Redesigning an antibody Fv against a molybdopterin synthase sulfur carrier subunit

A tyrosine on a surface loop, directly after two glutamates, marked this site on the molybdopterin synthase sulfur carrier subunit from Bacillaceae. Its ring offered a flat surface for packing and its hydroxyl a partner for hydrogen bonds. All structures and binding changes here came from a computer model's assessment of each variant's interface, and none was measured.

Target sequence: MIKILYFASMRDLTGKAEENIERMEWSVRELLQWAEETYPNFEKHSVLVAINEEYVTEDEKIRDGDVVVFIPPVSGG

Starting Fv: VH: EVQLVESGGGLVQPGGSLRLSCAASGFTSDTLQDHWVRQSPGKGLEWVARINLYTGTTRYADSVKGRFTISADTSKNTAYLQMNSLRAEDTAIYYCSRSRIDEGRYLEYWGQGTLVTVSS VL: DIQMTQSPILLSASVGDRVTITCRASQDIMNLLAWYQQRTNGSPRLLIYSASNLQSGVPSRFSGSRSGTDFTLTISSLQPEDEADYYCQQYMKSPLTFGAGTKVEIK

Predicted starting complex, target first:
Amino acid sequence: MIKILYFASMRDLTGKAEENIERMEWSVRELLQWAEETYPNFEKHSVLVAINEEYVTEDEKIRDGDVVVFIPPVSGG
Amino acid sequence: EVQLVESGGGLVQPGGSLRLSCAASGFTSDTLQDHWVRQSPGKGLEWVARINLYTGTTRYADSVKGRFTISADTSKNTAYLQMNSLRAEDTAIYYCSRSRIDEGRYLEYWGQGTLVTVSS
Amino acid sequence: DIQMTQSPILLSASVGDRVTITCRASQDIMNLLAWYQQRTNGSPRLLIYSASNLQSGVPSRFSGSRSGTDFTLTISSLQPEDEADYYCQQYMKSPLTFGAGTKVEIK
């Protein structure tokens, strides 16, 4: 079970504060693809990912019990 | 207006204990992290600990693990740093700082600091 | 731990000068770098986040840039109130780490 927390614009985009995913062995790239397919305005190339509060690259593996945060693009104000 | 105010600093002998408080006001979000950062003469700035105010998770610098405990009471908008087994090298100005979970971990807000002196 | 190597340690310049401070990360940190100003007897103040984004309320003479693991803070026209210590900080990985600082003096 993977938990995703949604903050700021990600809450608006998903309509959720959090979500549990029953899949346990995704890469970050696979998670980003799932999110883009699931939510109409999600743009996977403009989002950074943190796992357990550490930034990760797309090749990082997500494990059972991990907490994932999508960090939206920085805007100019 | 947001504000962070540290308190609880003072003079303490080696091996002693102190508890620092960080009182927060004016924040409207619970998606924040509270950090302690210390500054000593000649050493510059050193990150000490943080607590994620949303998840309750904690992290510590290796130099303080096992001796310091960060905690928060969200009903009082206050974070704490319990410092035990204090050493001379813990002498510093201790700043409370906050970052947003959703915008990264850069330290956007800072208090005025409280001085801790560990001396025999 | 990610080391942040900051230079110069001390910089003396005249009002109106263009001032450049550099910071190098010991490994890739993407753009996850902040710059802080600390005036004498003051607390640190955020100037720049994400390597190049100006914090609200910071004068436009401050700017930041990145080339790989090398980061630069620039003050385009130094003012008397800019006399301070300046620190870079990476926020990609715990522990969060700072450069040793650059003291900017007005001569």

Residues are numbered sequentially along each chain, not by an antibody convention. At the start, heavy CDR-H2 gathered around target Glu53, heavy Thr31, Tyr54, Ile101 and Asp102 lay against target Phe7, and the light chain met target Glu54, Tyr55 and Val74. Each step altered the parent, meaning the best design up to that point, and was compared with it.

Step 1. Heavy G104D, in CDR-H3, came out behind in the prediction. The glycine had only grazed target Tyr55, and with aspartate the model could not place the antibody reliably, so no contacts explained the setback. Aspartate adds charge and restricts the backbone, either of which might have disturbed the loop in this parent. The starting design was kept.

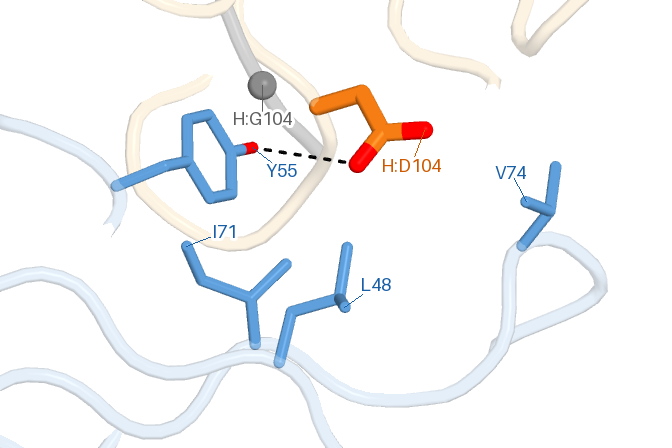
Heavy G104D beside target Leu48, Tyr55, Ile71 and Val74, with the old side chain gray, the new one orange and target residues blue. In every panel, a dashed line is a polar contact in that particular model; the description keeps to bonds found in a majority of the models.

Step 2. Heavy N52R in CDR-H2, together with heavy G104S, was predicted to impair binding severely. Asn52 had hydrogen-bonded to target Glu53 and packed against it, while Gly104 made little contact. The variant had no dependable pose. Arginine might complement a glutamate in charge yet be too long for an asparagine's place, but the serine could also have been responsible. Neither was retained.

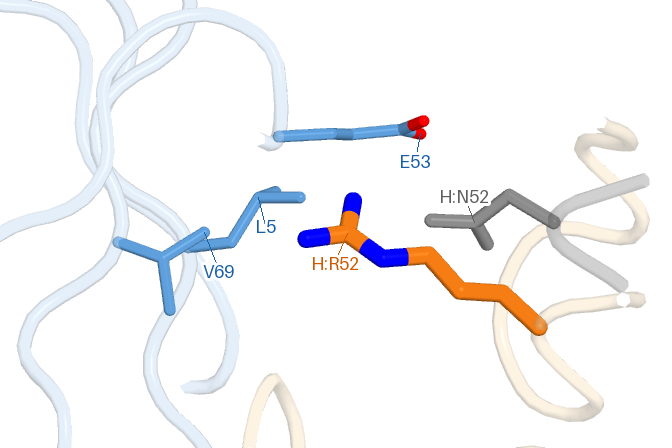
Heavy N52R with target Leu5, Glu53 and Val69.

Step 3. For heavy R105M, in CDR-H3, the predicted effect was strongly positive. Arg105 had formed a salt bridge with target Glu54 and a hydrogen bond to the backbone of target Glu53. Methionine instead packed against target Glu53 and Tyr55. Elsewhere, heavy Gln33 gained a hydrogen bond to target Glu53 as heavy Thr55 lost one, heavy Asp30 paired with target Arg11, and light Lys93 settled against target Glu54. A flexible nonpolar chain beside the ring was apparently worth more than the salt bridge, which can contribute little when water competes for both charges. This variant became the parent.

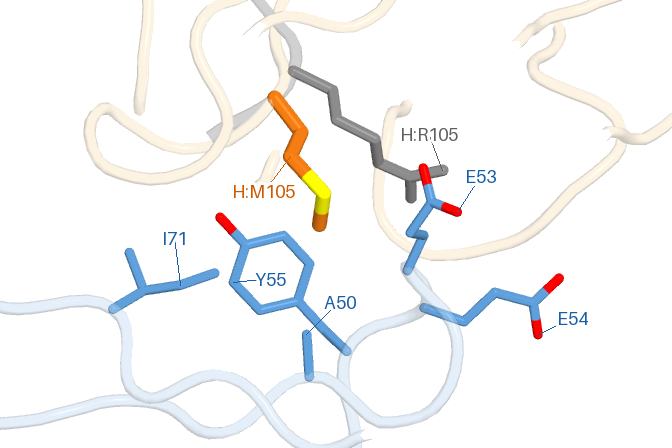
Heavy R105M among target Ala50, Glu53, Glu54, Tyr55 and Ile71.

Step 4. Light M92L, in CDR-L3, was computed to be highly unfavorable. Met92 had shared a backbone-to-backbone hydrogen bond with target Tyr55, and the leucine variant gave no trustworthy binding mode. Leucine has the same backbone groups, so that bond alone did not explain the result, although a branched side chain may have fitted poorly. Methionine stayed.

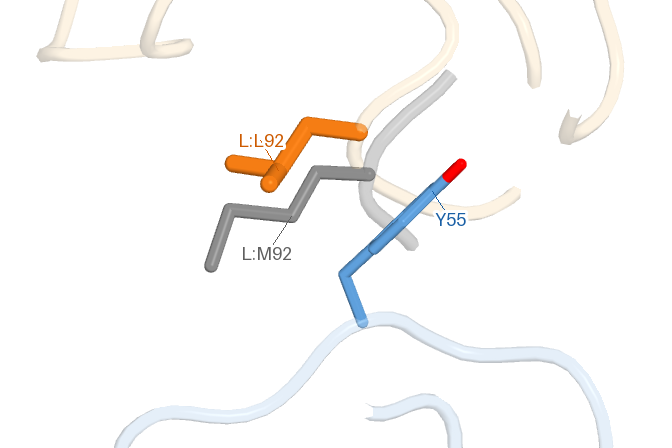
Light M92L next to target Tyr55.

Step 5. Heavy G104D, now alongside heavy Met105, came out ahead in the prediction. Glycine had bonded to target Tyr55 through its backbone, whereas aspartate hydrogen-bonded to that tyrosine and also packed against target Val74. Heavy Met105 gained a backbone hydrogen bond to the same tyrosine. Heavy Gln33 traded its bond to target Glu53 for packing, and contacts with target Arg11 and Ala8 disappeared. Only heavy R105M distinguished this background from that of step 1, so the aspartate's value depended on its neighbor, perhaps because methionine positioned the loop differently. The replacement was carried forward.

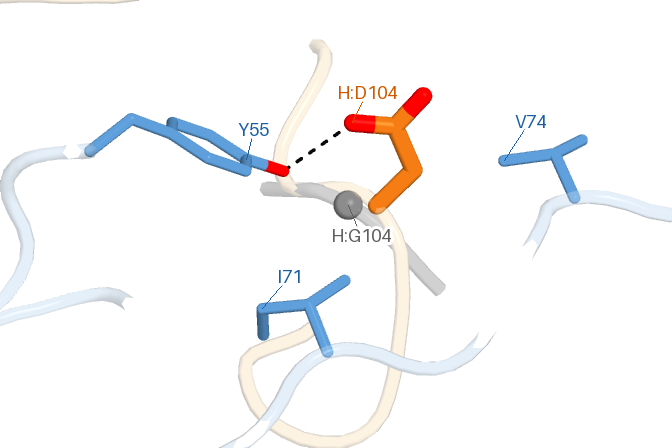
Heavy G104D with target Tyr55, Ile71 and Val74.

Step 6. Heavy R50E and heavy T57L, both in CDR-H2, fell far behind in the prediction. Arg50 had packed against target Glu53, formed a salt bridge with it and bonded to the backbone of target Asn52. Thr57 had only brushed that glutamate. No reliable complex emerged. Placing one negative charge opposite another was a likely cause, although the leucine's share could not be separated. Both were discarded.

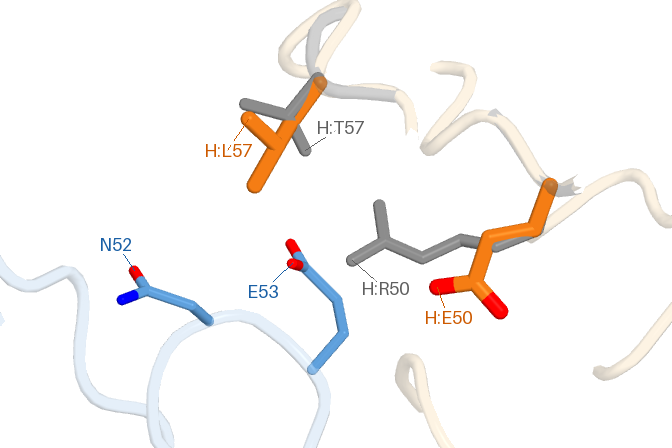
Heavy T57L and R50E, overlaid on the earlier design's pose, near target Asn52 and Glu53.

Step 7. Light L32V in CDR-L1 and light S94A in CDR-L3 were together predicted to improve binding. Valine packed against target Tyr55 as leucine had. Alanine kept the backbone hydrogen bond to target Glu54 while giving up the one from serine's hydroxyl. Light Met30 now reached target Tyr55, heavy Gln33 and Arg50 exchanged packing on target Glu53 for hydrogen bonds, and heavy Tyr54 left target Leu5. Smaller side chains may have let the loops settle more closely, but neither replacement could be credited alone. Both entered the parent.

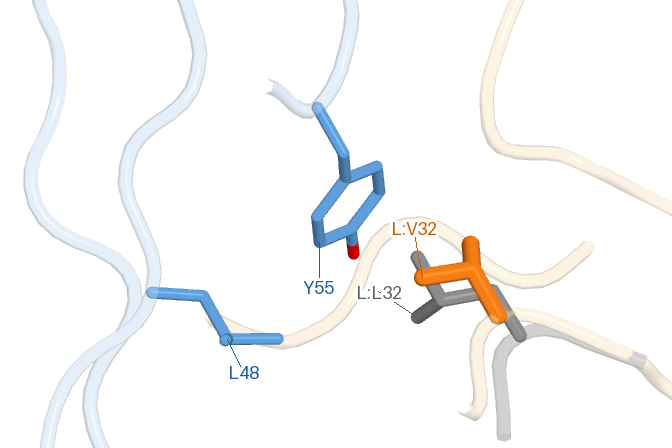
Light L32V near target Leu48 and Tyr55.

Step 8. The predicted effect of heavy R50G was strongly negative. Arginine had held target Glu53 by a salt bridge and a hydrogen bond to its backbone. Glycine made no lasting contact, and heavy Gln33 also lost its bond to that glutamate. This single replacement suggested that the long, positive side chain anchored the surrounding polar network, consistent with step 6. Arg50 remained.

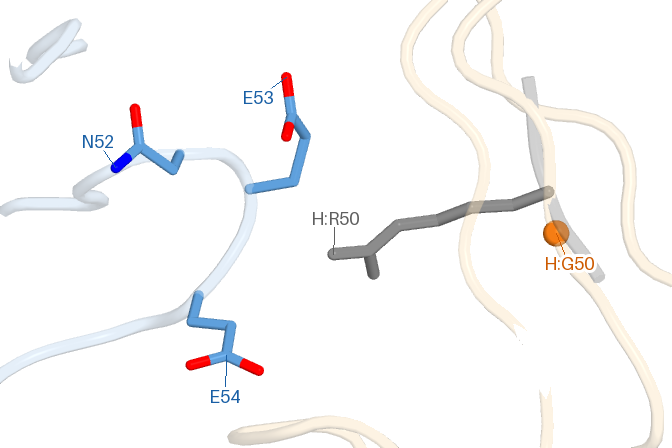
Heavy R50G facing target Asn52, Glu53 and Glu54.

Step 9. Heavy D104G and light V32L, which restored two starting residues, were computed to be unfavorable. Glycine merely skimmed target Tyr55 and Ile71, losing aspartate's hydrogen bond to the tyrosine and its packing on target Val74. Leucine still touched the tyrosine, but light Met30 lost contact with it and with target Thr57. Heavy Asp102 shifted from target Phe7 to Ala8, and heavy Tyr54 regained target Leu5. Thinner coverage of the ring plausibly accounted for the decline, with either reversion a possible contributor. The parent was unchanged.

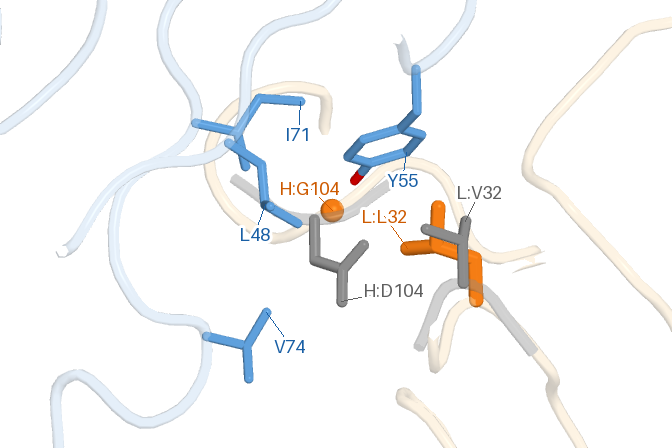
Heavy D104G and light V32L around target Leu48, Tyr55, Ile71 and Val74.

Step 10. Heavy M105V with light V32P came out well behind, a large predicted loss. Met105 had packed against target Glu53 and Tyr55 and bonded to the latter through its backbone, while Val32 also lay against the tyrosine. The model found no convincing arrangement for the variant. Valine lacks methionine's reach and proline constrains a loop, so either could have spoiled the fit. Neither was kept.

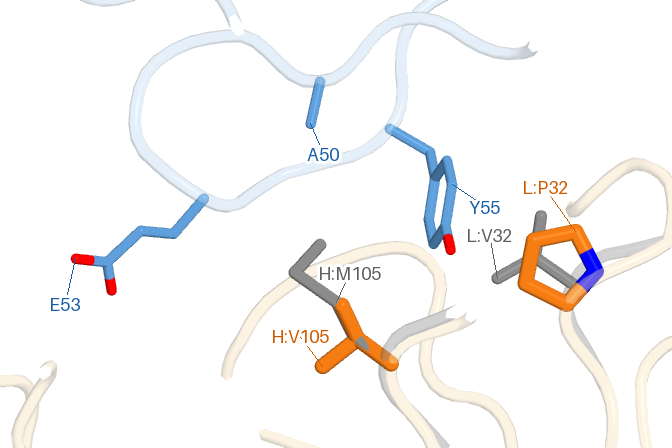
Heavy M105V and light V32P with target Ala50, Glu53 and Tyr55.

Step 11. Heavy T31V in CDR-H1, combined with heavy R50N, was predicted to impair binding greatly. Valine preserved threonine's packing on target Phe7, but asparagine replaced none of arginine's bonds to target Glu53. Heavy Gln33, heavy Ile101 and light Met30 also lost contacts, and gains elsewhere, including a salt bridge from light Lys93 to target Glu60, did not compensate. Given step 8, losing arginine was the likelier cause, since asparagine is polar but short and uncharged. The pair was dropped.

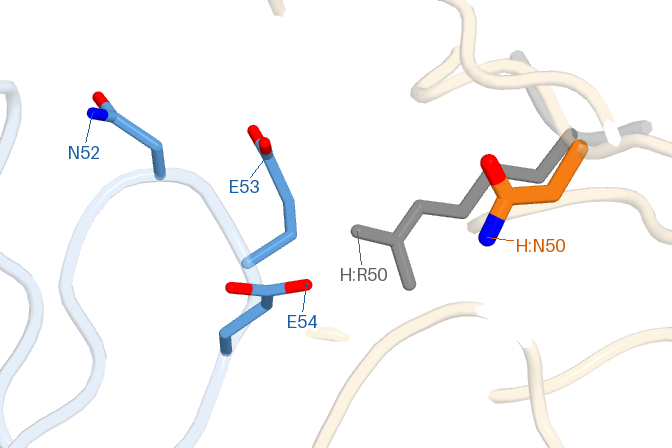
Heavy R50N opposite target Asn52, Glu53 and Glu54.

Step 12. Heavy D102L, in CDR-H3, had a large negative predicted effect. Aspartate had rested against target Phe7, whereas leucine packed on target Glu53 and Val69. Heavy Gln33 and Arg50 lost hydrogen bonds to target Glu53, and heavy Met105 lost its bond to target Tyr55, although heavy Thr55, Thr57 and Glu103 formed new ones. The greasier side chain seemed to draw the interface into a less favorable arrangement. Asp102 was retained.

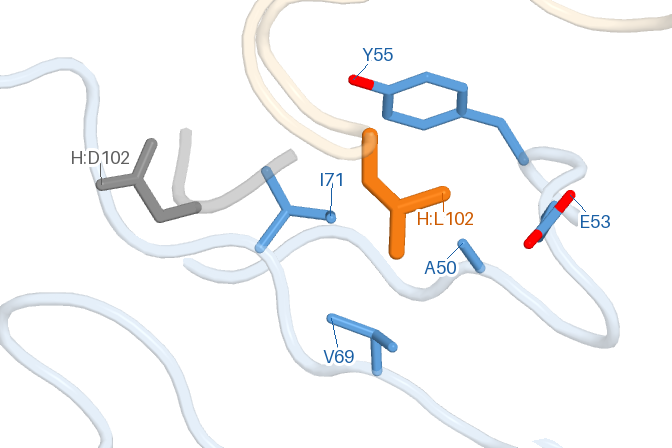
Heavy D102L, with the old binder overlaid on the new pose, among target Ala50, Glu53, Tyr55, Val69 and Ile71.

Step 13. Light L54I, in CDR-L2, left predicted binding essentially unchanged. Neither residue made sustained contact with the target, so exchanging similar hydrophobic side chains probably had little to disturb. The parent kept its leucine.

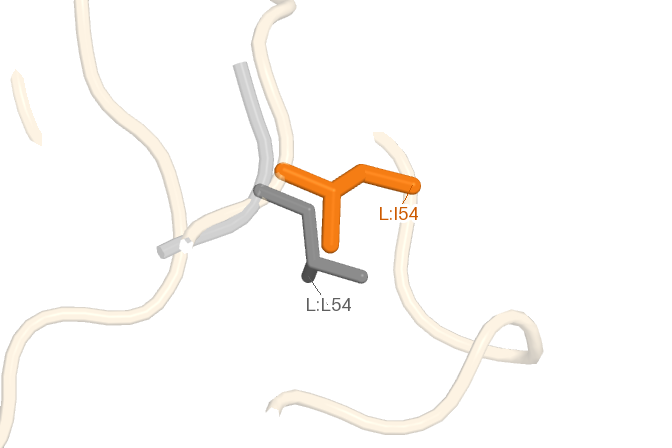
Light L54I, with no target residue close enough to be drawn.

Step 14. Heavy D104I and light Y91L, the latter in CDR-L3, were computed to be very unfavorable. Isoleucine lost aspartate's contacts with target Tyr55 and Val74, and leucine scarcely reached the target ring that Tyr91 had packed against. Light Lys93 and heavy Gln33 lost hydrogen bonds to target Tyr55 and Glu53, respectively, while heavy Thr55 and Thr57 gained bonds to that glutamate. Removing polar and aromatic partners of the target tyrosine probably outweighed these gains, though the two effects were inseparable. Neither replacement survived.

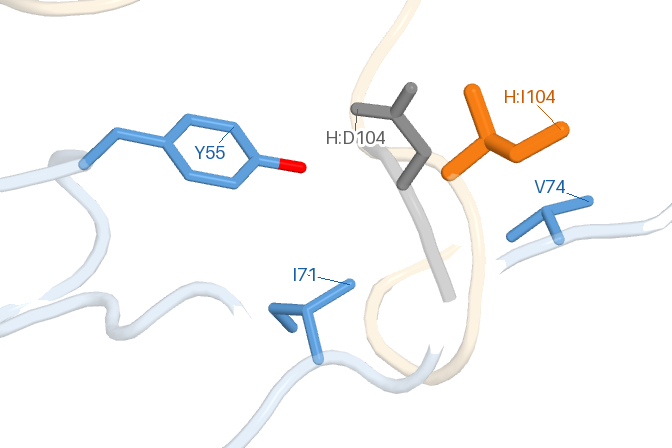
Heavy D104I near target Tyr55, Ile71 and Val74.

Step 15. Heavy N52I with light V32I was predicted to impair binding sharply. Heavy Ile52 still packed against target Glu53 but could not supply asparagine's hydrogen bond, and heavy Gln33 and Met105 also lost contacts there. Light Ile32 stayed against target Tyr55, but light Met30 withdrew from it. Light Lys93 gained a salt bridge to target Glu60. Covering a carboxylate without bonding to it may have been costly, as may the extra bulk at light position 32. The parent stood.

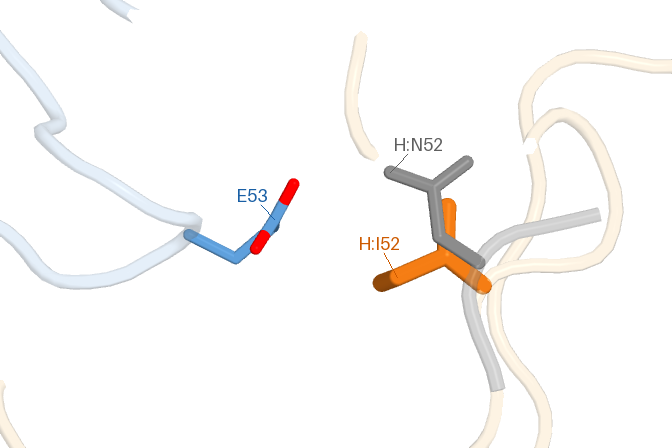
Heavy N52I against target Glu53.

The best design overall came from step 7 and carried heavy R105M and G104D with light L32V and S94A. It came out far ahead of the start in the prediction, with a confidently modelled interface.

Final Fv: VH: EVQLVESGGGLVQPGGSLRLSCAASGFTSDTLQDHWVRQSPGKGLEWVARINLYTGTTRYADSVKGRFTISADTSKNTAYLQMNSLRAEDTAIYYCSRSRIDEDMYLEYWGQGTLVTVSS VL: DIQMTQSPILLSASVGDRVTITCRASQDIMNVLAWYQQRTNGSPRLLIYSASNLQSGVPSRFSGSRSGTDFTLTISSLQPEDEADYYCQQYMKAPLTFGAGTKVEIK

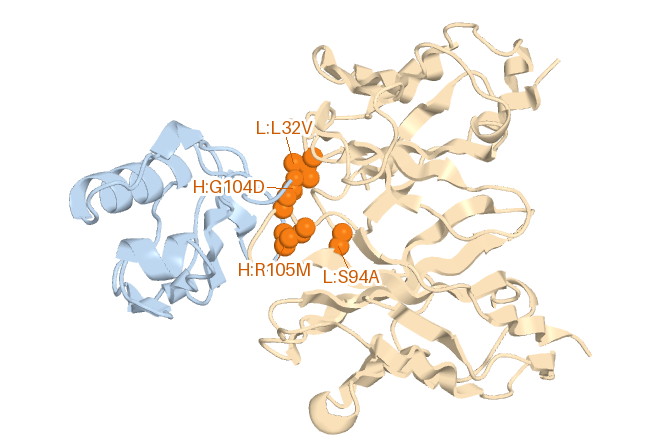
The final complex, with the target pale blue, the binder pale orange and side chains that differ from the start shown as orange spheres.

The predictions favored enclosing target Tyr55 from both chains. Heavy position 105 suited a long, flexible nonpolar side chain, and with methionine there, heavy position 104 suited aspartate, which also met target Val74. Light Met30, Val32, Tyr91 and Met92 completed the packing, with the smaller light Val32 and Ala94 favored as a pair.

At target Glu53, the predictions favored a positive charge from heavy Arg50, accompanied by hydrogen bonds from heavy Gln33 and Asn52. Target Glu54 was met by heavy Arg59, light Lys93 and the backbone of light Ala94, and target Phe7 by heavy Thr31, Tyr54, Ile101 and Asp102. The predictions argued against removing heavy Arg50 or putting leucine at heavy 102 or light 92. Less directly, because the evidence came from paired replacements, they also discouraged changing heavy Asn52, shortening heavy Met105 or stripping target Tyr55 of its polar and aromatic partners.